# Edits to a minibinder for hydrogenase maturation protease

The target is a hydrogenase maturation protease from Chromatiaceae.

Target sequence: MMRIESAPAAAPILVFGIGNPSRGDDALGPLLIERLMREQAVGRLPGVDLLTDFQFQPEHALDLRTRRQLVVVDANLNGAAPFAVHRLAPDAGMSHSTHAMGAAELLAITLRLYGRAPDAWLLAVRGVDFELGSDLSSPARDHLDAVTDYLIECRCRLVSRRQFSIQALSA

Starting binder sequence: MSREEIIKKAIEIFEALAEHRRSRGYSSRYYRSLFRNLSYEDLAHLKNYSDDELRQIYELLMLIYEYHVVRRAR

Predicted complex (target, then binder):
Amino acid sequence: MMRIESAPAAAPILVFGIGNPSRGDDALGPLLIERLMREQAVGRLPGVDLLTDFQFQPEHALDLRTRRQLVVVDANLNGAAPFAVHRLAPDAGMSHSTHAMGAAELLAITLRLYGRAPDAWLLAVRGVDFELGSDLSSPARDHLDAVTDYLIECRCRLVSRRQFSIQALSA
Amino acid sequence: MSREEIIKKAIEIFEALAEHRRSRGYSSRYYRSLFRNLSYEDLAHLKNYSDDELRQIYELLMLIYEYHVVRRAR
Repeated sequence: MMRIESAPAAAPILVFGIGNPSRGDDALGPLLIERLMREQAVGRLPGVDLLTDFQFQPEHALDLRTRRQLVVVDANLNGAAPFAVHRLAPDAGMSHSTHAMGAAELLAITLRLYGRAPDAWLLAVRGVDFELGSDLSSPARDHLDAVTDYLIECRCRLVSRRQFSIQALSA
Repeated sequence: MSREEIIKKAIEIFEALAEHRRSRGYSSRYYRSLFRNLSYEDLAHLKNYSDDELRQIYELLMLIYEYHVVRRAR
């Protein structure tokens, strides 16, 4: 296995924000990660690593291989406002599109290579305006606030309950 | 395939990916997960890796090459 001589141990939870910051509300994933980094700096997200990228790539399997849980945050034009929560499962179905690798395909690669994959969730945050060069829309700002609060509350409960599950938070 | 052949091919693919990154003028953003987790120093020690570790590295490098070099060349 690759040596990580001076790198800190990977946290058990990875939150991965996907999106293009130059395309309006497609910035929701990256902006969430930026907000969570500020919360982490003040001590609110123990046991969480934060990543962002424009799209998934096969090398992201290296970032997933040791994680207990993965939370993917992505913008959605047609989903429920402010956001919807979906379970992700590995799916070895092939994407022949030149545009994007999906999270399910990445999970399948991770499982194939390493014999395991994290428990995975998609937080699909409702966006409104995806025009190139647009700022984040006002509704999207409200949706970003909502999903940020949800994730912080989710992690706070986990520290007190020993178990992370997005579905378990709705009690 | 022998361990020596796997090691040789893994090094060849890694070098091809490094060249692809340079030739395309990519910023450090592309291939970041790869080069954060696997260095030339790691390649120098592949002979010390277990068979499973070698297979994992080789298969990952093949997937990365197929995705970034072969598929994107079209």

No experimental measurements went into this document: the structures and the effects on binding are all computational predictions.

## Trial 1: H45W + E53M + I64R

What happens when three scattered positions change at once? The parent sequence is, for now, the starting design. In it, H45 on helix 3 and E53 on helix 4 have no lasting contact with the target, while I64 on helix 4 rests against the target's E59.

Prediction: the triple edit is predicted to strongly destabilize the complex, so the parent sequence stays as it is. The variant has no reliable modelled placement, so its new contacts cannot be read. One plausible factor is R64, which puts a charge where a greasy side chain sat, but the three edits are not separated.

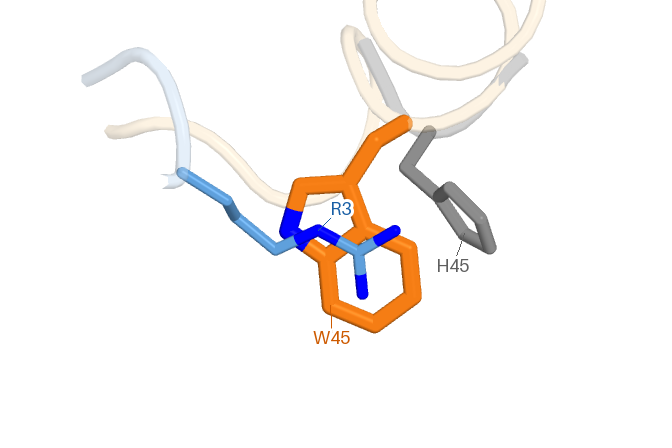
Close-up of H45W near the target's R3, with the variant laid onto the earlier design's pose; the old side chain is gray, the new one orange and the target's residue blue. In every panel, a dashed line is a polar contact in that particular model; the text follows the consensus of the predictions, so the two can differ.

## Trial 2: L34Q + D42S + Y49F

Can the binder trade these three side chains for others of different polarity? In the parent sequence, L34 on helix 2 lightly meets the target's E59 and L62. D42 on helix 3 forms a salt bridge with the target's R3, and Y49, in a loop, grazes that same R3.

Prediction: together, these edits are predicted to destabilize the complex strongly, and none is kept. Q34 now leans on the target's D63, but S42 and F49 touch nothing lasting. The binder also settles differently, and R29, S33 and N37 lose their packing against the target's F54, E59 and L62. Losing the D42 charge pair may contribute, though the trial cannot assign the blame.

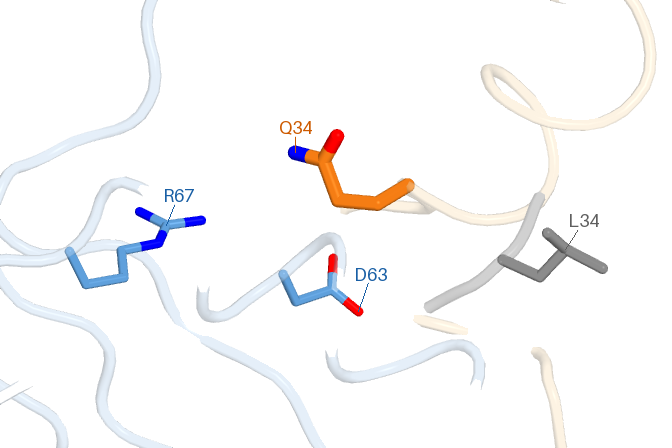
Close-up of L34Q with the target's D63 and R67, the old binder laid onto the new pose.

## Trial 3: I64V + Y67F

What if two helix 4 side chains are each trimmed slightly? I64 sits against the target's E59, and Y67 lies over the target's Q57, P58 and M101.

Prediction: this pair is predicted to stabilize the complex, and both edits are carried forward into the parent sequence. V64 keeps its contact with E59. F67 keeps all three of its neighbors and also reaches the target's H99 and A100. A likely reason is that a ring without a hydroxyl suits the nonpolar part of this surface, although I64V came along with it.

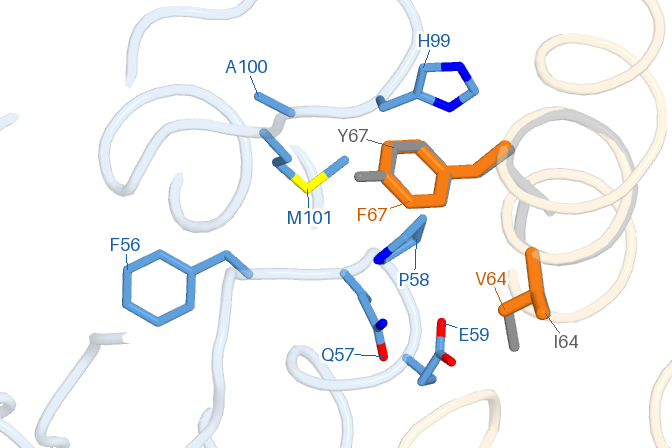
Close-up of Y67F and I64V with the target's F56, Q57, P58, E59, H99, A100 and M101.

## Trial 4: R29T + R72A

Does the binder need two arginines at the edges of its interface? Both are in loops: R29 packs against the target's F54, and R72 against the target's H99.

Prediction: the stability of the complex is predicted to stay about the same, so the edits are not adopted. T29 makes only light contact with the target's D53, F54 and Q57, and A72 makes none that lasts. Elsewhere, the binder's E53 gains a salt bridge with the target's R3, while S33 loses a hydrogen bond to the backbone of the target's E59 and L63 loses its contact with I109. These gains and losses may roughly cancel.

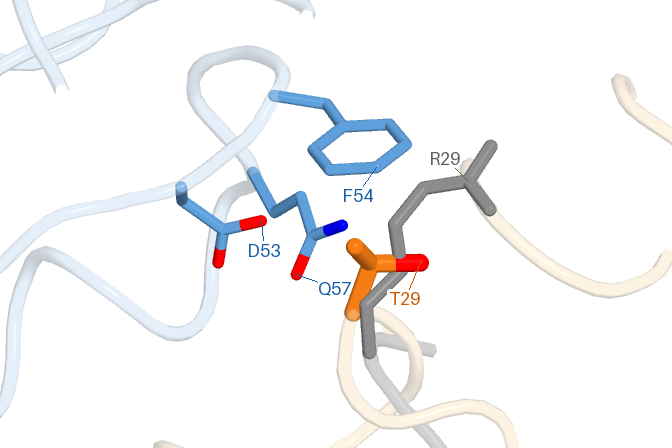
Close-up of R29T with the target's D53, F54 and Q57.

## Trial 5: R36D + L63R

What if one charge is reversed and another is introduced? R36 on helix 2 forms a salt bridge with the target's D63. L63 on helix 4 nestles against the target's I109 and L113.

Prediction: the double edit is predicted to destabilize the complex strongly, and the parent sequence is unchanged. With no dependable pose, the new contacts stay unknown. Charge offers a probable reason: D36 would bring a negative group near the negative D63, and R63 would put a charge among greasy side chains. Which edit costs more is not shown.

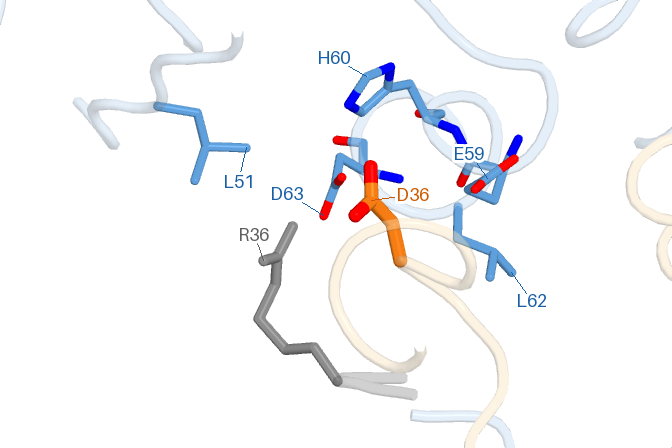
Close-up of R36D with the target's L51, E59, H60, L62 and D63, the variant laid onto the earlier design's pose.

## Trial 6: R29T + Y30N + Y49F

Can three loop positions be changed together? R29 lies against the target's F54, Y30 brushes Q57, and Y49 lightly meets M2 and R3.

Prediction: the set is predicted to destabilize the complex, and it is dropped. None of the three new side chains holds a lasting contact, and the binder shifts on the surface. S33 loses its hydrogen bonds to the target's D63 and to the backbone of E59, and N37 lets go of L62. R71 gains a hydrogen bond to the backbone of the target's A100. The lost contacts fit the outcome, but they do not reveal which edit causes the shift.

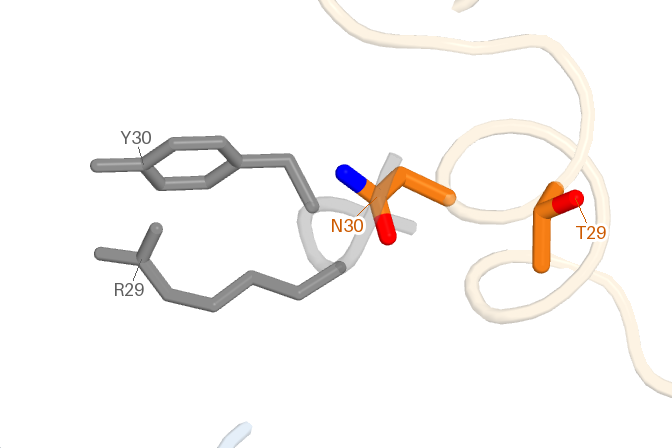
Close-up of R29T and Y30N, the old binder laid onto the new pose, with no target residue close enough to be drawn.

## Trial 7: D42Y + Y49V + L60K

How do a new ring, a lost ring and a new charge fare together? D42 on helix 3 now only grazes the target's R3, and Y49 in its loop lightly meets M2 and R3. L60 on helix 4 packs between the target's L62 and L113.

Prediction: a strong effect, in which the complex is predicted to be destabilized; the parent sequence stands. No trustworthy pose is available to show new contacts. K60 is a reasonable suspect, since it would place a charge beside two leucines, but the other edits could share in the loss.

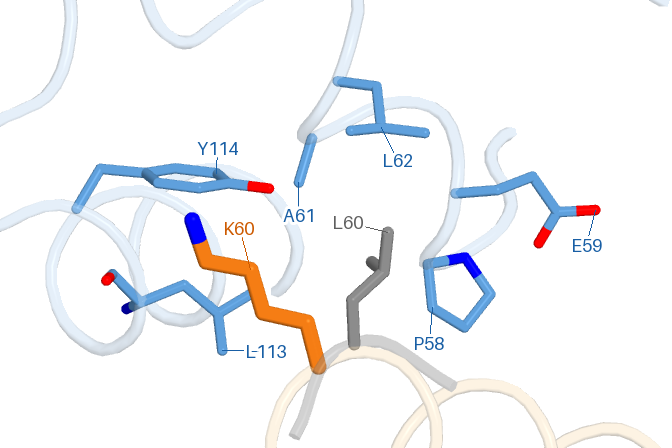
Close-up of L60K with the target's P58, E59, A61, L62, L113 and Y114, the variant laid onto the earlier design's pose.

## Trial 8: R32H + Q56E + R72D

What does shifting the charge at three positions do? R32 on helix 2 lightly touches the target's T52, Q56 on helix 4 packs against Y114, and R72 in its loop covers H99.

Prediction: the complex is predicted to be destabilized, and the edits are left out. H32 and D72 make no lasting contact. E56 stays on Y114 and adds a salt bridge with the target's R65, while R29 gains packing and a salt bridge with D53. Those new charge pairs should help, so the contacts alone do not explain the result.

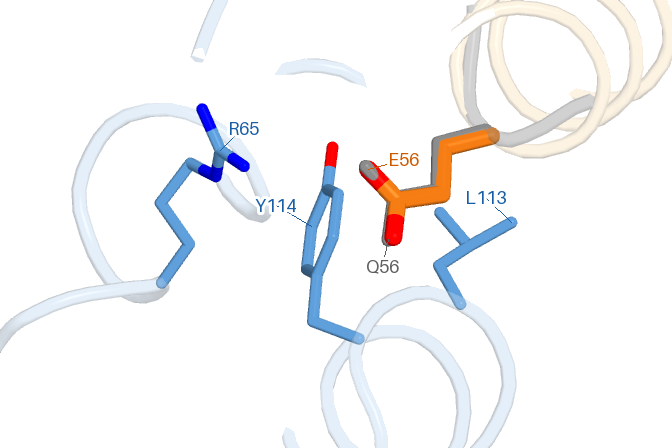
Close-up of Q56E with the target's R65, L113 and Y114.

## Trial 9: Y30H + N37H + R72G

Can two histidines and a glycine serve here? Y30, in a loop, brushes the target's Q57. N37 on helix 2 packs against L62 and hydrogen-bonds to D63, and R72 in its loop rests on H99.

Prediction: the trio is predicted to stabilize the complex, and all three edits join the parent sequence. H30 still only brushes Q57, and H37 preserves both of N37's contacts. G72 touches nothing lasting, but neighboring A73 takes up contact with H99. S33 loses its hydrogen bond to the backbone of the target's E59. The larger H37 may cover L62 better while still bonding to D63, though no edit is tested alone.

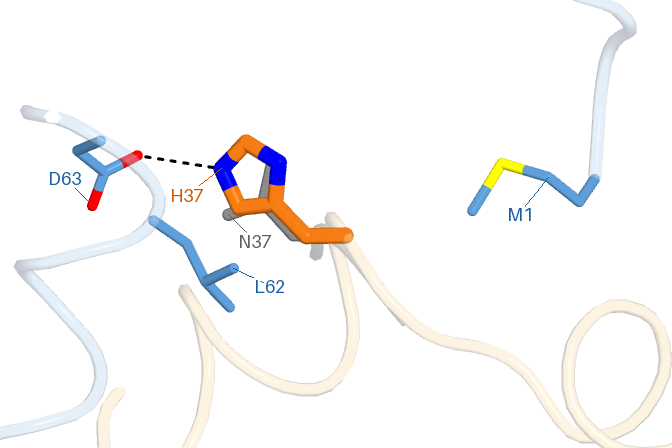
Close-up of N37H with the target's M1, L62 and D63.

## Trial 10: Y49F + D52L

Do side chains without target contacts matter? Neither Y49, in a loop, nor D52, on helix 4, has a lasting contact in the parent sequence.

Prediction: stability is predicted to be essentially unchanged, and the parent sequence is kept. F49 and L52 also make no lasting contact, and the only listed difference is that A73 lets go of the target's H99. Edits away from the interface probably have little to gain or lose there.

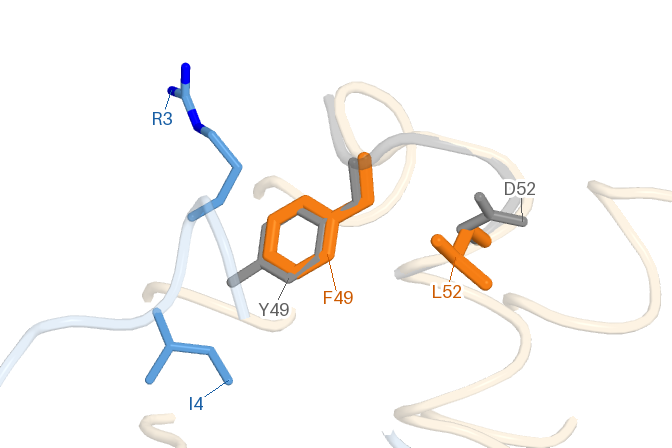
Close-up of Y49F and D52L with the target's R3 and I4.

## Trial 11: R29F + Q56I + A73Q

Would greasier side chains at 29 and 56, with a longer polar one at 73, suit the target? R29 packs on the target's F54. Q56 hydrogen-bonds to the backbone of L113 and packs on Y114, and A73, in the tail loop, meets H99.

Prediction: this combination is predicted to destabilize the complex and goes no further. F29 lies against F54 and Q55, and I56 against L113 and Y114, while Q73 finds no lasting partner. R32 gains a salt bridge with the target's D53, and V64 loses contact with P58. One likely cost is the hydrogen bond at 56, which isoleucine's side chain cannot make.

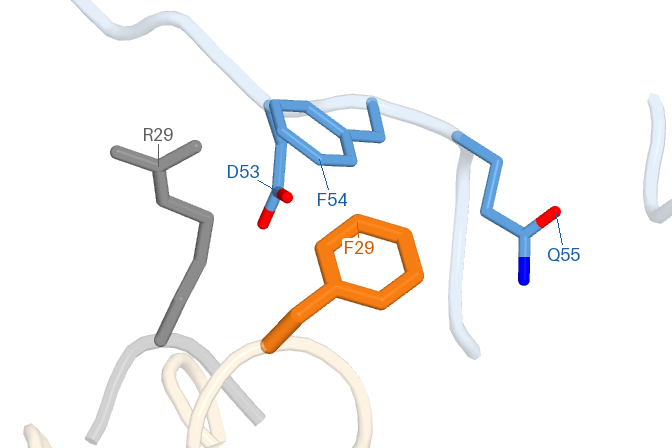
Close-up of R29F with the target's D53, F54 and Q55.

## Trial 12: E59V + R71A

Can two charged residues on helix 4 give way to small nonpolar ones? The binder's E59 lightly touches the target's R112 and L113, and its R71 grazes T98.

Prediction: the two edits are predicted to destabilize the complex, so the parent sequence keeps both charges. V59 packs on L113 and A71 on T98, yet L63 loses L113 and A73 loses H99. Removing a negative charge near the target's R112 may also hurt, but the trial does not isolate that effect.

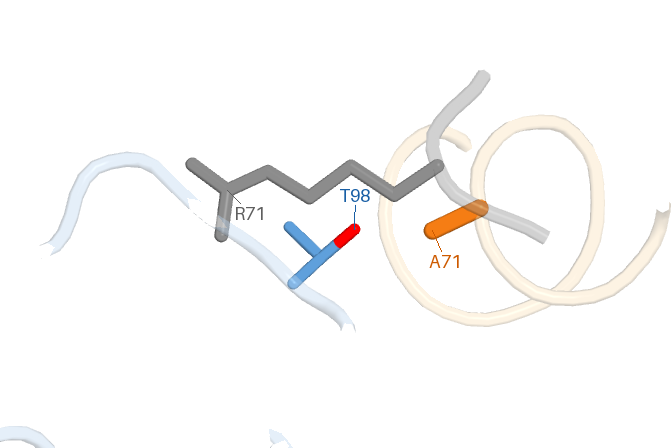
Close-up of R71A with the target's T98.

## Trial 13: S27G + R29T + H30N

What if this loop carries smaller side chains? S27 has no lasting contact, R29 packs on the target's F54, and H30 brushes Q57.

Prediction: the three edits are predicted to stabilize the complex, and all are carried forward. G27 still touches nothing lasting. T29 now packs on and hydrogen-bonds to the target's D53, and N30 hydrogen-bonds to Q57, while V64 loses P58 and A73 loses H99. Small polar side chains probably suit these polar neighbors. The same T29 and N30 found no such partners in trial 6, so their value seems to depend on the rest of the binder.

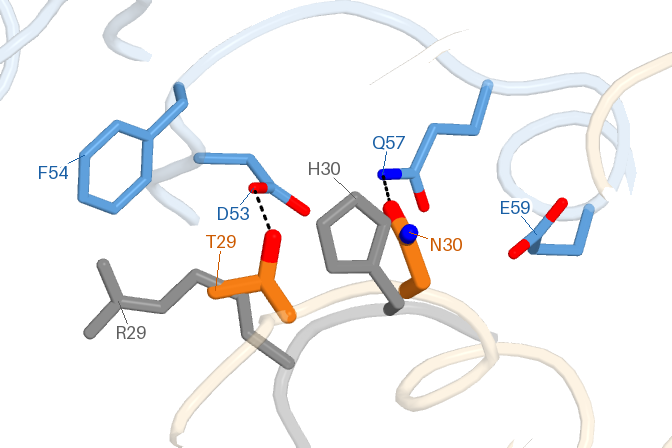
Close-up of R29T and H30N with the target's D53, F54, Q57 and E59.

## Trial 14: N30V + R32E + E41D

How much do polarity and charge matter at this edge? N30, in the loop, hydrogen-bonds to the target's Q57. R32 on helix 2 hydrogen-bonds to the backbone of T52 and forms a salt bridge with D53. E41 on helix 3 has no lasting contact.

Prediction: the complex is predicted to be destabilized, and the edits are set aside. V30 only skims Q57, and neither E32 nor D41 holds a contact. T29 also loses its packing and hydrogen bond with D53, while the binder's E59 gains packing on L113. A likely reason is that E32 swaps attraction to D53 for repulsion, with N30V perhaps adding to the cost.

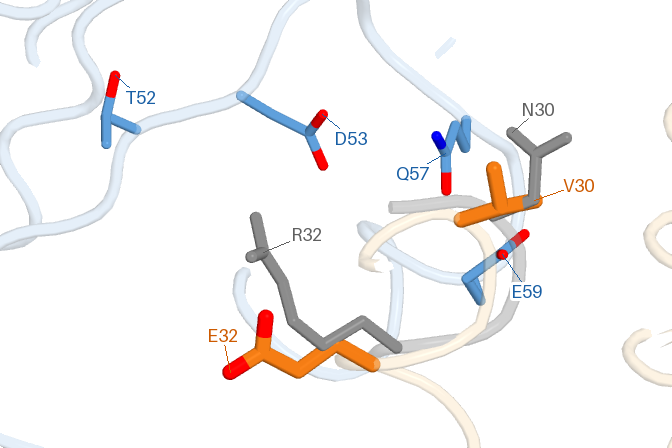
Close-up of N30V and R32E with the target's T52, D53, Q57 and E59.

## Trial 15: E41I + L43F + L63I

Can greasy residues be added or reshaped on helices 3 and 4? E41 and L43, both on helix 3, have no lasting target contact. L63 on helix 4 packs against the target's L113.

Prediction: these edits are predicted to destabilize the complex, leaving the parent sequence in place. I41 and F43 still touch nothing lasting, but I63 reaches P58, I109 and L113. H37 gains E59, V64 gains P58, and R71 gains a salt bridge with E105. Against this, T29 loses D53, and Y31 loses the hydrogen bond from its backbone to the target's E59. Those polar losses may outweigh the gains, though the contacts do not settle it.

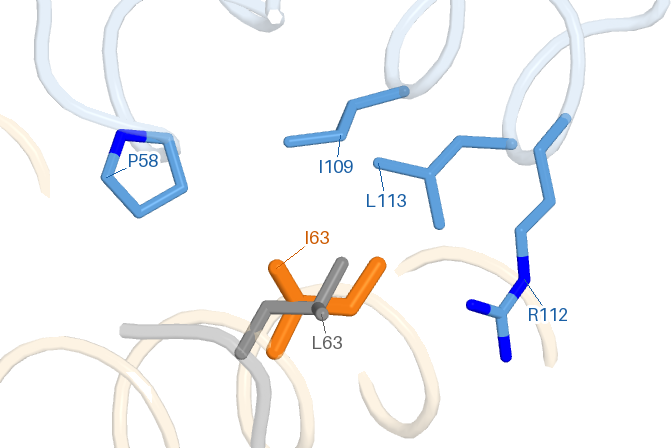
Close-up of L63I with the target's P58, I109, R112 and L113.

## Trial 16: T29S + H37D + F67Y

Do close chemical relatives at 29 and 67, plus a new acid at 37, keep the interface intact? T29, in the loop, packs on and hydrogen-bonds to the target's D53. H37 on helix 2 packs on L62 and hydrogen-bonds to D63, and F67 on helix 4 covers Q57, P58 and M101.

Prediction: the trio is predicted to destabilize the complex strongly, and the parent sequence holds. S29 has no lasting contact, D37 turns to a salt bridge with the target's R3, and Y67 keeps P58 and M101 but not Q57. N30, Y31 and S33 also lose contacts with Q57 or E59, while the binder's E59 gains L113 and V64 gains P58. Repulsion between D37 and the target's D63 is a plausible contributor, but the edits are not separated.

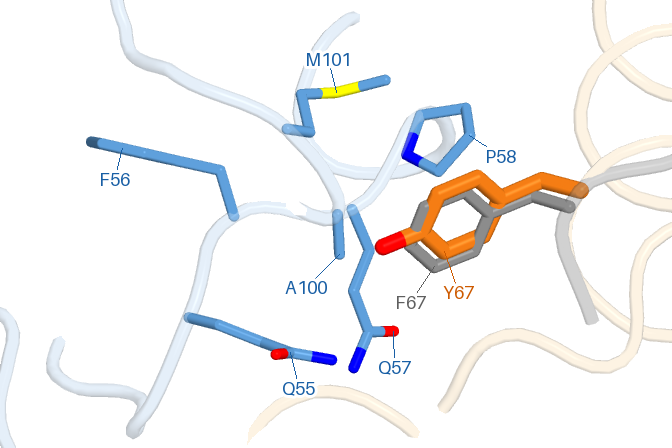
Close-up of F67Y with the target's Q55, F56, Q57, P58, A100 and M101.

## Trial 17: Y31D + R32Y + D42F

What if the start of helix 2 and the loop before it change character? Y31, in the loop, hydrogen-bonds through its backbone to the target's E59. R32 bonds to the backbone of T52 and pairs with D53, while D42 on helix 3 has no lasting contact.

Prediction: a large loss, with the complex predicted to be strongly destabilized; nothing is adopted. The variant lacks a dependable pose, so its contacts are unknown. Y32 cannot replace arginine's positive charge beside D53, which may be part of the reason.

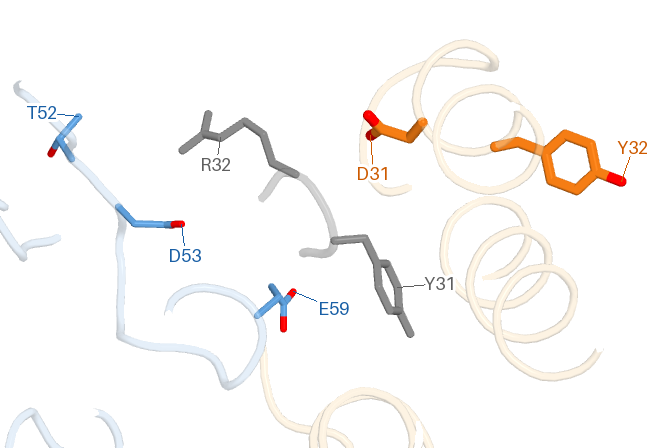
Close-up of R32Y and Y31D with the target's T52, D53 and E59, the variant laid onto the earlier design's pose.

## Trial 18: Y40P + Y49F

Do two tyrosines at the margin matter? Y40 on helix 3 has no lasting contact, and Y49, in a loop, barely grazes the target's M2.

Prediction: the complex is predicted to be about as stable as before, so the parent sequence is retained. P40 and F49 make no lasting contact either. The likely reason is simple: neither original side chain does much at the interface.

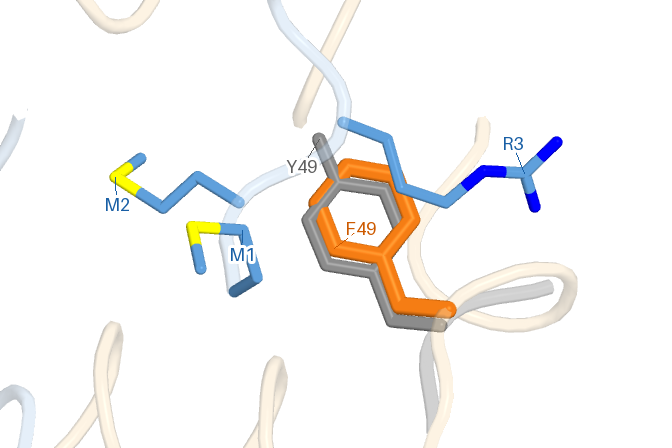
Close-up of Y49F with the target's M1, M2 and R3.

## The best design

The best design is the parent sequence as it stood after trial 13. Relative to the start, it carries S27G + R29T + Y30N + N37H + I64V + Y67F + R72G, and it is predicted to be far more stable in complex with the target.

Final binder sequence: MSREEIIKKAIEIFEALAEHRRSRGYGSTNYRSLFRHLSYEDLAHLKNYSDDELRQIYELLMLVYEFHVVRGAR

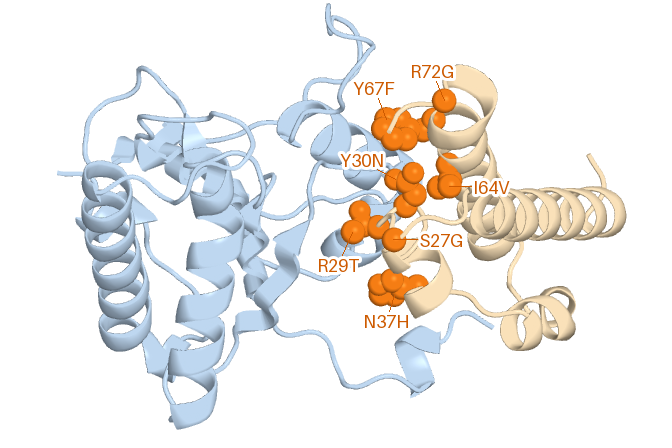
The whole final complex, with the target pale blue, the binder pale orange and the side chains that differ from the start shown as orange spheres.

## What this target wants from a binder

The predictions favor a polar edge beside a greasy strip. At the edge, small polar side chains at 29 and 30 can meet the target's D53 and Q57, though their benefit depends on context. Position 32 favors arginine, which reaches D53 and the backbone of T52; histidine, glutamate and tyrosine there all appear in losing sets. Around the target's D63, the predictions favor S33, R36 and a hydrogen-bonding side chain at 37, with histidine in the best design.

Along helix 4, positions 60, 63, 64 and 67 favor nonpolar side chains facing the target's L62, L113, E59, P58 and M101. Leucine is the safer choice at 60 and 63, valine serves at 64, and phenylalanine looks better than tyrosine at 67. Q56 adds a useful hydrogen bond to the backbone of L113.

The predictions advise against acids facing D53 or D63, and against charges within the greasy strip. These cautions rest on edits made in groups, so they are strong hints rather than isolated effects. Position 49 tolerates phenylalanine in two near-neutral trials, so effort is probably better spent on the contacting positions.